Q: The target is a CYTH domain-containing protein from the Patescibacteria group.

Target sequence: MQNEIEVRFLEINKDELLEKLKVLGADDHGEVMLEEVIIYDPELTWLKEKRFIRLRKSGENITCTYKEHRAQAVDGAHEIEFNVTDLDKACDLFEKIGLPPFRRQQKKRHTLTLGDTTIDIDTWPNIPTYVELEGPSEETLRTVAKNLGFDWGKEAVFDDAKMVIEGRYGIPVGTLRWFTFDRIE

Starting nanobody, numbered sequentially along the chain: EVQLVESGGGLVQPGGSLRLSCAASGFTFDRYLTAWFRQAPGKEREGVSGISSITGATYYADSVKGRFTISSDNAKNTVYLQMNSLRPEDTAVYYCARDVFDDDDSDSEFGEYYWGKGTLVTVSS

Computed backbone of the complex, before any changes:
């Protein structure tokens, strides 16, 4: 069983980073647009209960994820995940059973791999492009970061995406209905 | 008990200005987002502006850019929204909200937002 850790480096130059990764021999898997729909109950009680449904489309693959944090659960989180074939029909079903879409959001993700490290170059609306390194150990990630020209001590960020968007850039994404490249509200 | 209290709303003519205040009390965390939202009659609530306590970074909805300015006075635990060049479509109840960042909530898609009761802004001739 592999433990994975992750680190982010903010405000990167994507073209320069891609060139460094090419020189290091990374496998380039390309860029995709991730389309997501976040769903809560109409009264938004799920926010307090730390529950949500997410539909995520990446290319032809559409996943439905239900997640909840239960205070009495041994692992603290319960997750149900499965594939669906049609994003709009899934949203229609949820709305018909009383769970209307709450937020639509988009992210561009360019993925590369270098050894056992995954490099995700992410661009959210109104957020400078950042890179996420994910791998088996801090030692591995520090080496990759150094080879990419990052100063770990000064530049490494361990916040998750929500903390980056809200805590670093002041965008109140948790309550926005639209967080897409053509619409933020 | 944590509390957010908005003030500074009122009636103003188109082209006028108002300054909203959001005074916070009872919060023990110093890492948070403070944001302004508004809700006009018959419409869904929409985001207006936000400011990070961590970096001071600000966000503005496209509909208010260049007209509204968010700022904070951390010593007074108060966030301000300066609203200039007001238009009739800015008429709404304005709410202050705060999302706090603690260590227990790192994997959540959402944190728990705290909300004020709102202050009414009416832009009418």
């Amino acid at each position: 069983m592999q433990n994975e850790i992750e680190v982010r480096f903010l405000e990167i130059n994507k073209d320069e980073l891609l060139e460094k990764l090419k020189v290091l021999g990374a496998d380039d898997h390309g860029e995709v647009m991730l389309e997501e729909v976040i769903i809560y109950d109409p009264e938004l009680t799920w926010l307090k209960e730390k529950r949500f449904i997410r539909l995520r489309k990446s290319g032809e693959n559409i996943t439905c994820t239900y997640k909840e944090h239960r205070a009495q659960a041994v692992d603290g989180a319960h997750e149900i995940e499965f594939n669906v074939t049609d994003l709009d029909k899934a949203c229609d079903l949820f709305e018909k059973i009383g769970l209307p879409p709450f937020r639509r959001q988009q992210k561009k993700r360019h993925t590369l791999t270098l050894g056992d490290t995954t490099i995700d170059i992410d661009t959210w609306p109104n957020i400078p492009t950042y890179v996420e390194l994910e791998g088996p150990s801090e030692e591995t990630l520090r080496t990759v970061a150094k080879n990419l020209g990052f100063d770990w001590g000064k530049e490494a960020v361990f916040d998750d995406a929500k903390m980056v968007i809200e805590g670093r850039y002041g965008i109140p994404v948790g309550t926005l209905r639209w967080f897409t490249f053509d619409r933020i509200e | 008990e944590v509390q957010l209290v908005e003030s500074g709303g009122g009636l103003v003519q188109p082209g006028g200005s108002l300054r909203l205040s959001c005074a916070a009390s009872g919060f023990t965390f110093d890492r948070y987002l403070t944001a302004w939202f508004r809700q006009a009659p018959g419409k869904e609530r929409e985001g207006v502006s936000g400011i990070s306590s961590i970096t001071g970074a600000t966000y503005y909805a496209d509909s208010v850019k260049g007209r509204f300015t968010i700022s904070s006075d951390n010593a007074k635990n108060t966030v301000y929204l300066q609203m200039n060049s007001l238009r009739p479509e800015d008429t709404a109840v304005y709410y202050c909200a705060r999302d706090v960042f603690d260590d227990d909530d790192s994997d959540s898609e959402f944190g728990e937002y705290y909300w004020g009761k709102g202050t009414l802004v009416t832009v009418s001739s």

Every structure and every effect on binding discussed here is predicted by computation rather than measured.

What does D99R do in the binder's CDR3?

A: It is predicted to improve binding greatly. D99 forms a salt bridge with target K162 but lies near the like-charged E166 on the same helix. Arginine pairs with E166 instead, so turning repulsion into attraction probably explains the gain. The pose also shifts, bringing binder E109 against target I38 and binder Y113 against target P172. This variant becomes the current lead.

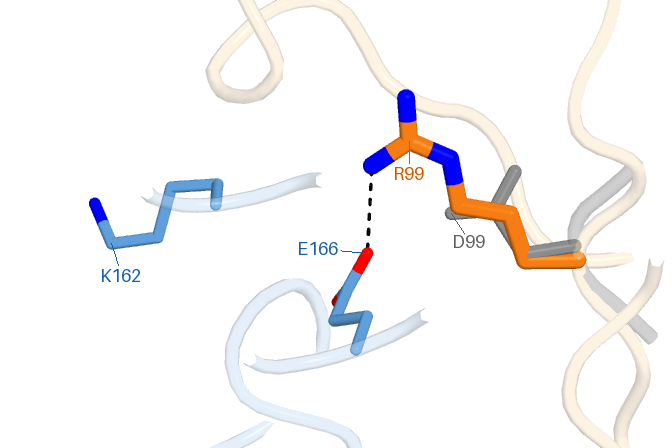
D99R is shown with the old side chain in gray, the new one in orange, and target residues K162 and E166 in blue. These views use one predicted model apiece and draw its polar contacts as dashes; the text follows the consensus of the predictions, so the two can differ.

Q: What about Y59A, in CDR2?

A: Predicted affinity decreases sharply. Y59 rests on a hydrophobic patch made of target I171, P172 and I184, and with alanine no reliable pose emerges. A methyl group is presumably too small to cover that surface.

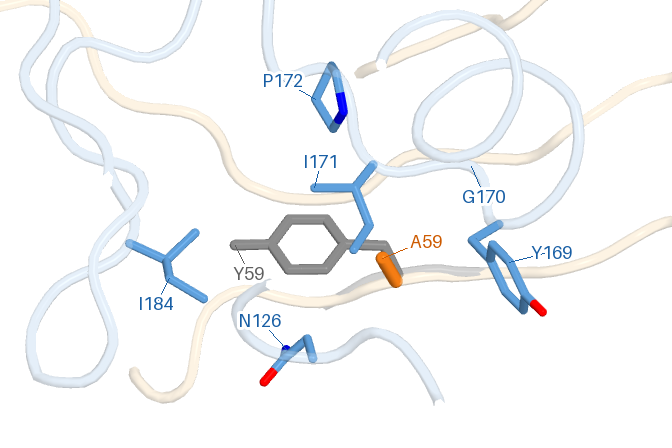
Y59A is overlaid on the earlier pose, near target I171, P172 and I184.

Q: How does A57M/D107N/F110Y fare?

A: Predicted binding is much reduced, and the complex has no dependable arrangement. In the current lead, A57 of CDR2 lies against target Y169, while in CDR3, D107 pairs with target K67 and F110 grazes target L47. Methionine might crowd its site and asparagine removes a charge, but the three effects cannot be separated.

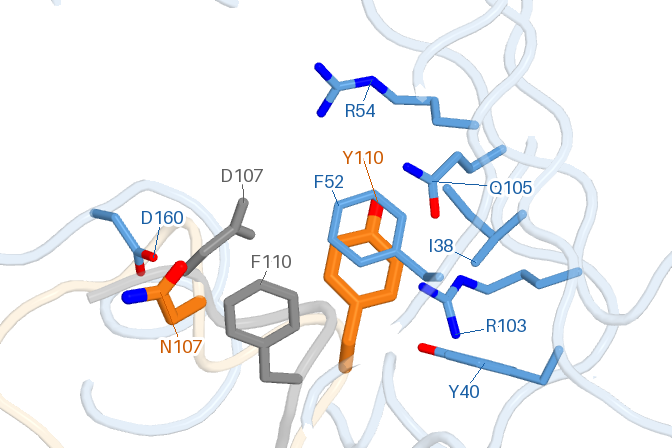
F110Y and D107N are overlaid on the earlier pose, with target Y40, F52, R54 and R103.

Q: And Y59D?

A: This replacement is predicted to impair binding severely. The ring that covers target I171, P172 and I184 gives way to a short, charged side chain, and no convincing pose is found. Shedding the water around a carboxylate is likely to be costly on such a nonpolar patch.

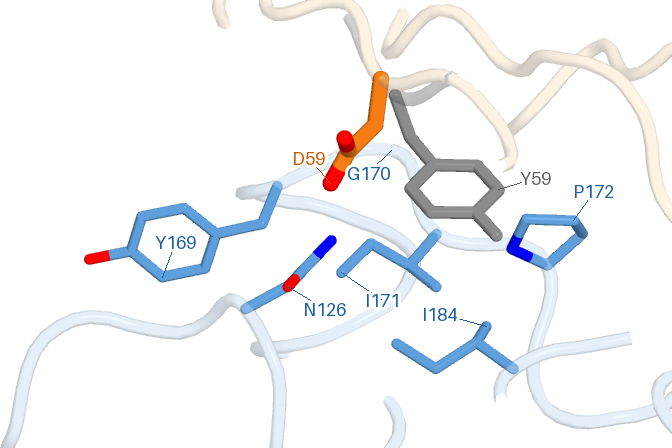
Y59D is overlaid on the earlier pose, beside target I171, P172 and I184.

Q: What happens with Y59F?

A: Predicted affinity increases substantially. Phenylalanine keeps the contacts with target I171, P172 and I184, which suggests that the ring is what counts and the hydroxyl is dispensable.

The binder's framework also adjusts: E44 meets target R177, and R45 lies against target F102 and hydrogen-bonds to its backbone. Binder F37 leaves target P172, and binder E109 loses a hydrogen bond to target Q105. The gain may owe something to this reseating. F59 joins R99 in the current lead.

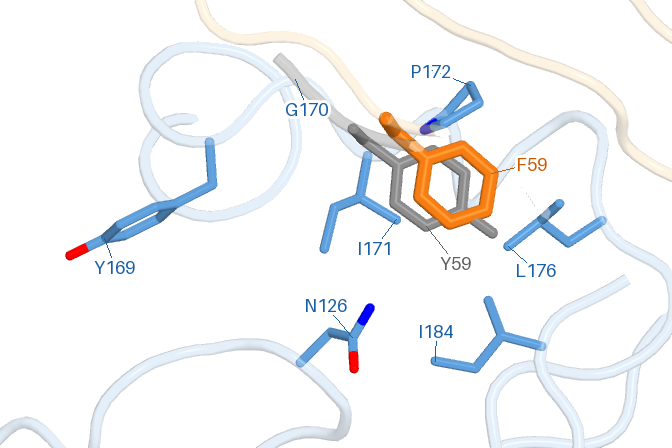
Y59F is shown with target I171, P172, L176 and I184.

Q: What comes of L33V/F101L/G111L?

A: Predicted binding is improved. In CDR1, V33 keeps leucine's contacts with target E166, G170 and P172. In CDR3, L101 touches only E166, whereas phenylalanine also reached M163 and G167. G111 merely brushed target L47, but L111 nestles against K162, V173 and G174.

Binder E109 trades a salt bridge with target R54 for one with K162 and gains hydrogen bonds to Y40 and Q105. Binder I54 and F110 lose touch with target M163 and W124, respectively. The added nonpolar contact at 111 is a plausible contributor, though no replacement is tested alone. All three enter the current lead.

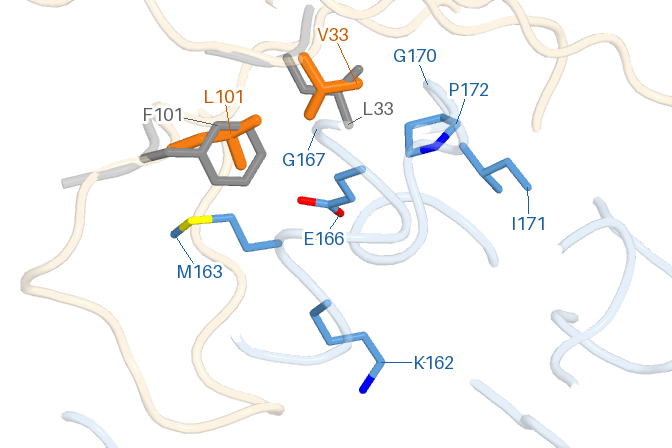
L33V and F101L are shown with target M163, E166, G167, G170 and P172.

Q: What is the effect of F59I?

A: Predicted affinity decreases steeply. Isoleucine still touches target I171 but misses P172 and I184. Binder F37 gains a contact with target T175, while E44 and R45 lose their packing against target R177 and F102. Hydrophobicity alone seems insufficient at this position.

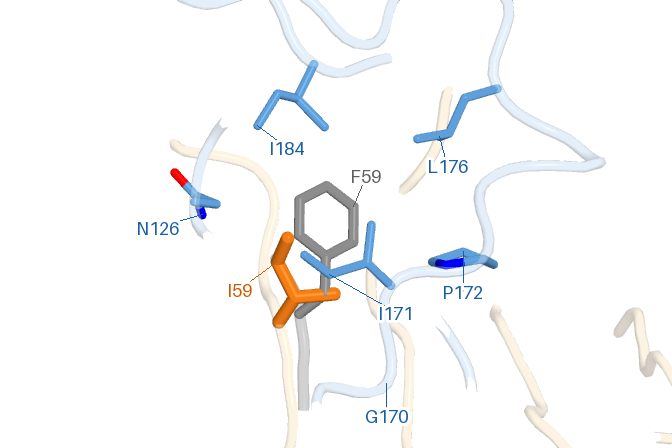
F59I is shown beside target I171, P172 and I184.

Q: And F59L?

A: It too is predicted to impair binding greatly. Leucine reaches only I171 of the target patch. The framework changes seen with isoleucine recur, and binder R45 also loses its hydrogen bond to the backbone of target T175. Since moving the branch point does not help, the patch appears to need the length and flat face of an aromatic ring.

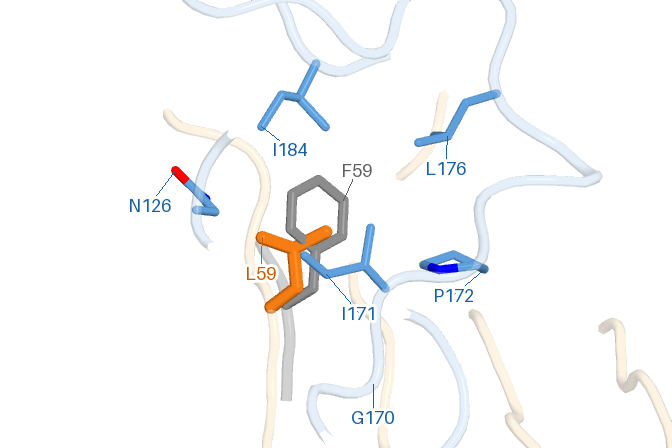
F59L is shown with target I171, P172 and I184.

Q: How does G50L/A57Y/R99E turn out?

A: Predicted binding is heavily reduced, with no trustworthy pose. In the current lead, G50 of CDR2 just skims target G170 and P172, A57 contacts target Y169, and R99 pairs with target E166. The variant adds bulk at two small positions and puts a negative charge back near E166. Any of these could be responsible.

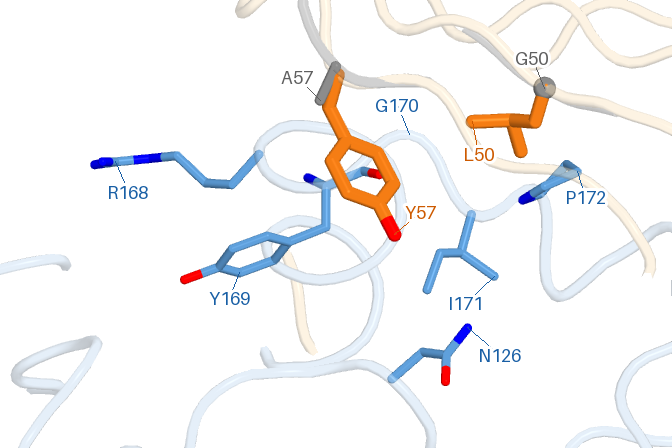
A57Y and G50L are overlaid on the earlier pose, near target Y169, G170 and P172.

Q: What does L101Y do?

A: Predicted affinity decreases markedly. Leucine lies against target E166, while tyrosine hydrogen-bonds to it and touches M163. Binder R31 also gains a salt bridge with target D159. However, binder V33 loses target P172, E44 loses its packing on target R177, and R45 loses its bond to the T175 backbone. These distant losses may outweigh the gains, though the local contacts do not explain the drop.

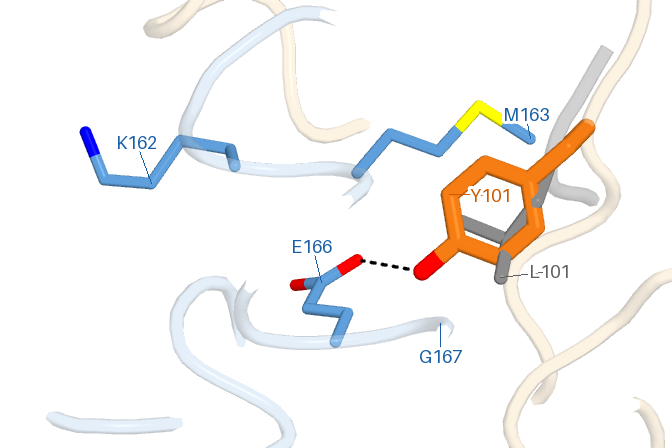
L101Y is shown next to target M163 and E166.

Q: What about D103G, in CDR3?

A: Predicted binding is essentially unchanged. D103 sits near the like-charged target D159, and glycine removes that pairing while making only faint contact with M163. Binder E112 gains a salt bridge with target K48. The repulsion may be mild, or a more flexible loop may offset the benefit. The current lead keeps D103.

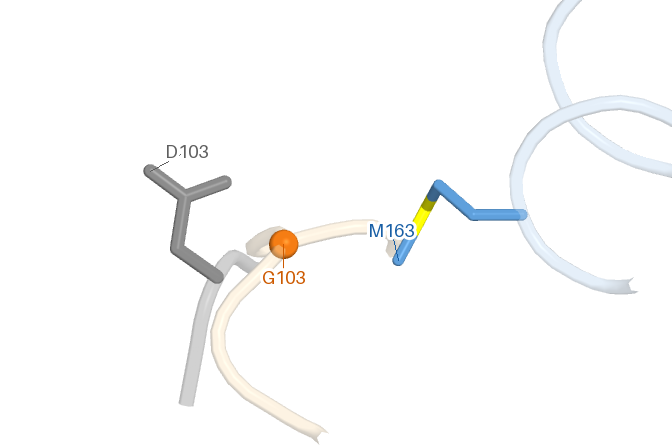
D103G is shown near target M163.

Q: How does A35M, in CDR1, fare?

A: It is predicted to impair binding severely. A35 sits directly against target P172, and methionine yields no reliable pose. The proline probably fits so closely that there is no room for a long side chain.

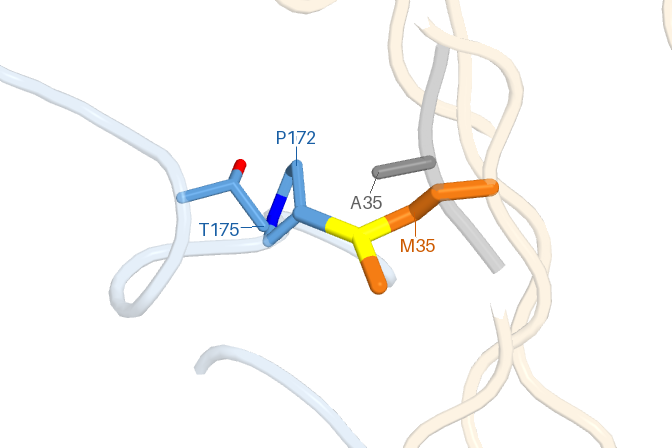
A35M is shown with target P172 and T175.

Q: What happens with G50S?

A: Predicted binding is greatly reduced. Where glycine lightly touches target G170 and P172, serine hydrogen-bonds to the G170 backbone and presses on P172. Binder R31 and F37 gain contacts with target D159 and T175, but binder V33, E44 and R45 lose their packing on target P172, R177 and F102, respectively. Even a small side chain here may push this loop out of its seat, at a cost the new hydrogen bond does not repay.

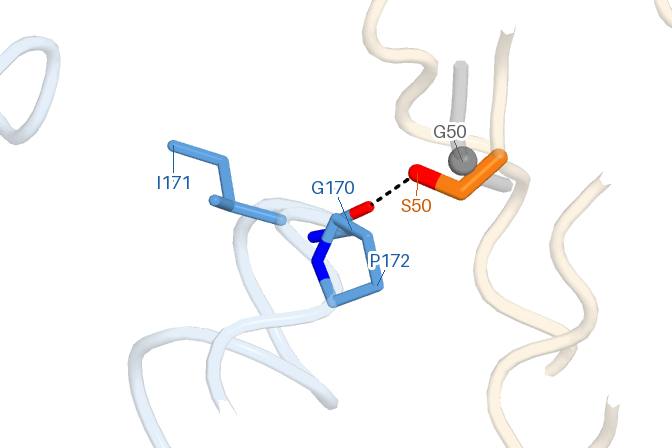
G50S is shown beside target G170, I171 and P172.

Q: And V33H?

A: A large decrease in affinity is predicted. Valine fits against target E166, G170 and P172, as leucine did, but histidine leaves the pose uncertain. A rigid, polar ring seems poorly suited to a site that accepts aliphatic side chains.

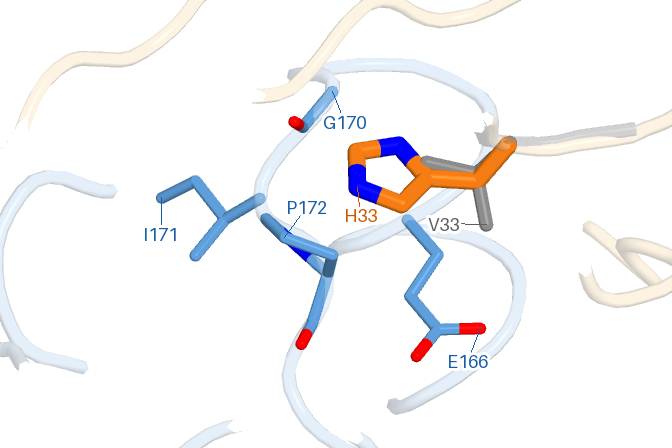
V33H is overlaid on the earlier pose, with target E166, G170 and P172.

Q: What is the outcome of V33K/D107L/Y113N?

A: Predicted binding is much reduced, and the binder takes a different pose. K33 abandons valine's site to pair with target D159 and touch M163. D107 contacted target F52 and paired with K67, whereas L107 lies among target residues including W124, I165, V173 and F179, with a backbone hydrogen bond to R103. In CDR3, Y113 hydrogen-bonded to target E166 and covered P172, G174 and T175, but N113 makes no lasting contact. The new interactions apparently fail to replace the old, though no single replacement can be blamed.

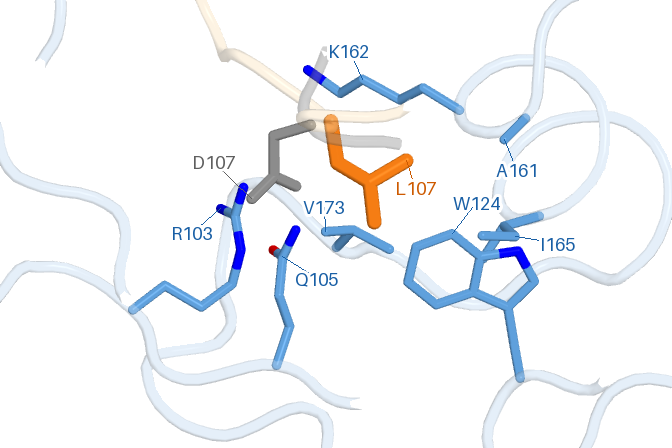
D107L is shown with the old binder overlaid on the new pose, among target R103, W124, I165 and V173.

Q: Which design ranks best overall?

A: It is the one carrying L33V/Y59F/D99R/F101L/G111L. Its modelled interface is confident, and its predicted binding is greatly improved over the start.

Final sequence: EVQLVESGGGLVQPGGSLRLSCAASGFTFDRYVTAWFRQAPGKEREGVSGISSITGATFYADSVKGRFTISSDNAKNTVYLQMNSLRPEDTAVYYCARRVLDDDDSDSEFLEYYWGKGTLVTVSS

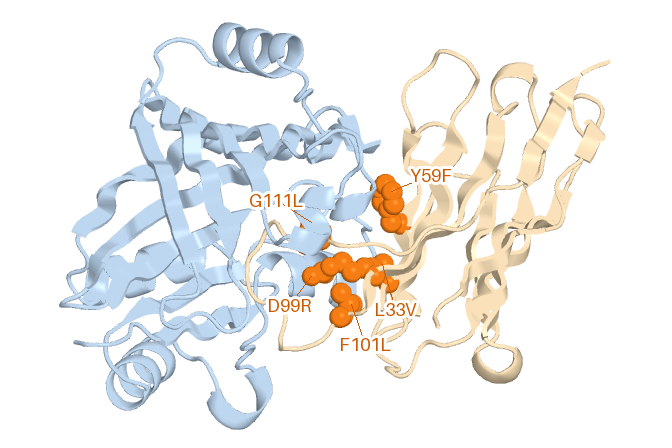
The final complex is shown with the target in pale blue, the binder in pale orange, and the side chains that differ from the start as orange spheres.

Q: What does this target want from a binder?

A: The predictions favor a close fit around the target stretch from K162 to T175. The clearest preferences are arginine at binder position 99, opposite target E166, and an aromatic ring at 59, preferably phenylalanine, spanning target I171, P172 and I184. Around P172, they favor a small or compact binder surface: glycine at 50, alanine at 35 and an aliphatic residue such as valine at 33.

Binder L101, L111 and Y113 add packing along the same stretch, D105 and D107 pair with target K50 and K67, and framework E44 and R45 meet target R177 and F102. The individual worth of these contacts is less certain, and position 103 accepts either aspartate or glycine.

The predictions argue against an acid at 99, small, charged or aliphatic residues at 59, added bulk at 35 or 50, histidine at 33 and tyrosine at 101. A new hydrogen bond is not favored when it comes at the expense of the surrounding fit.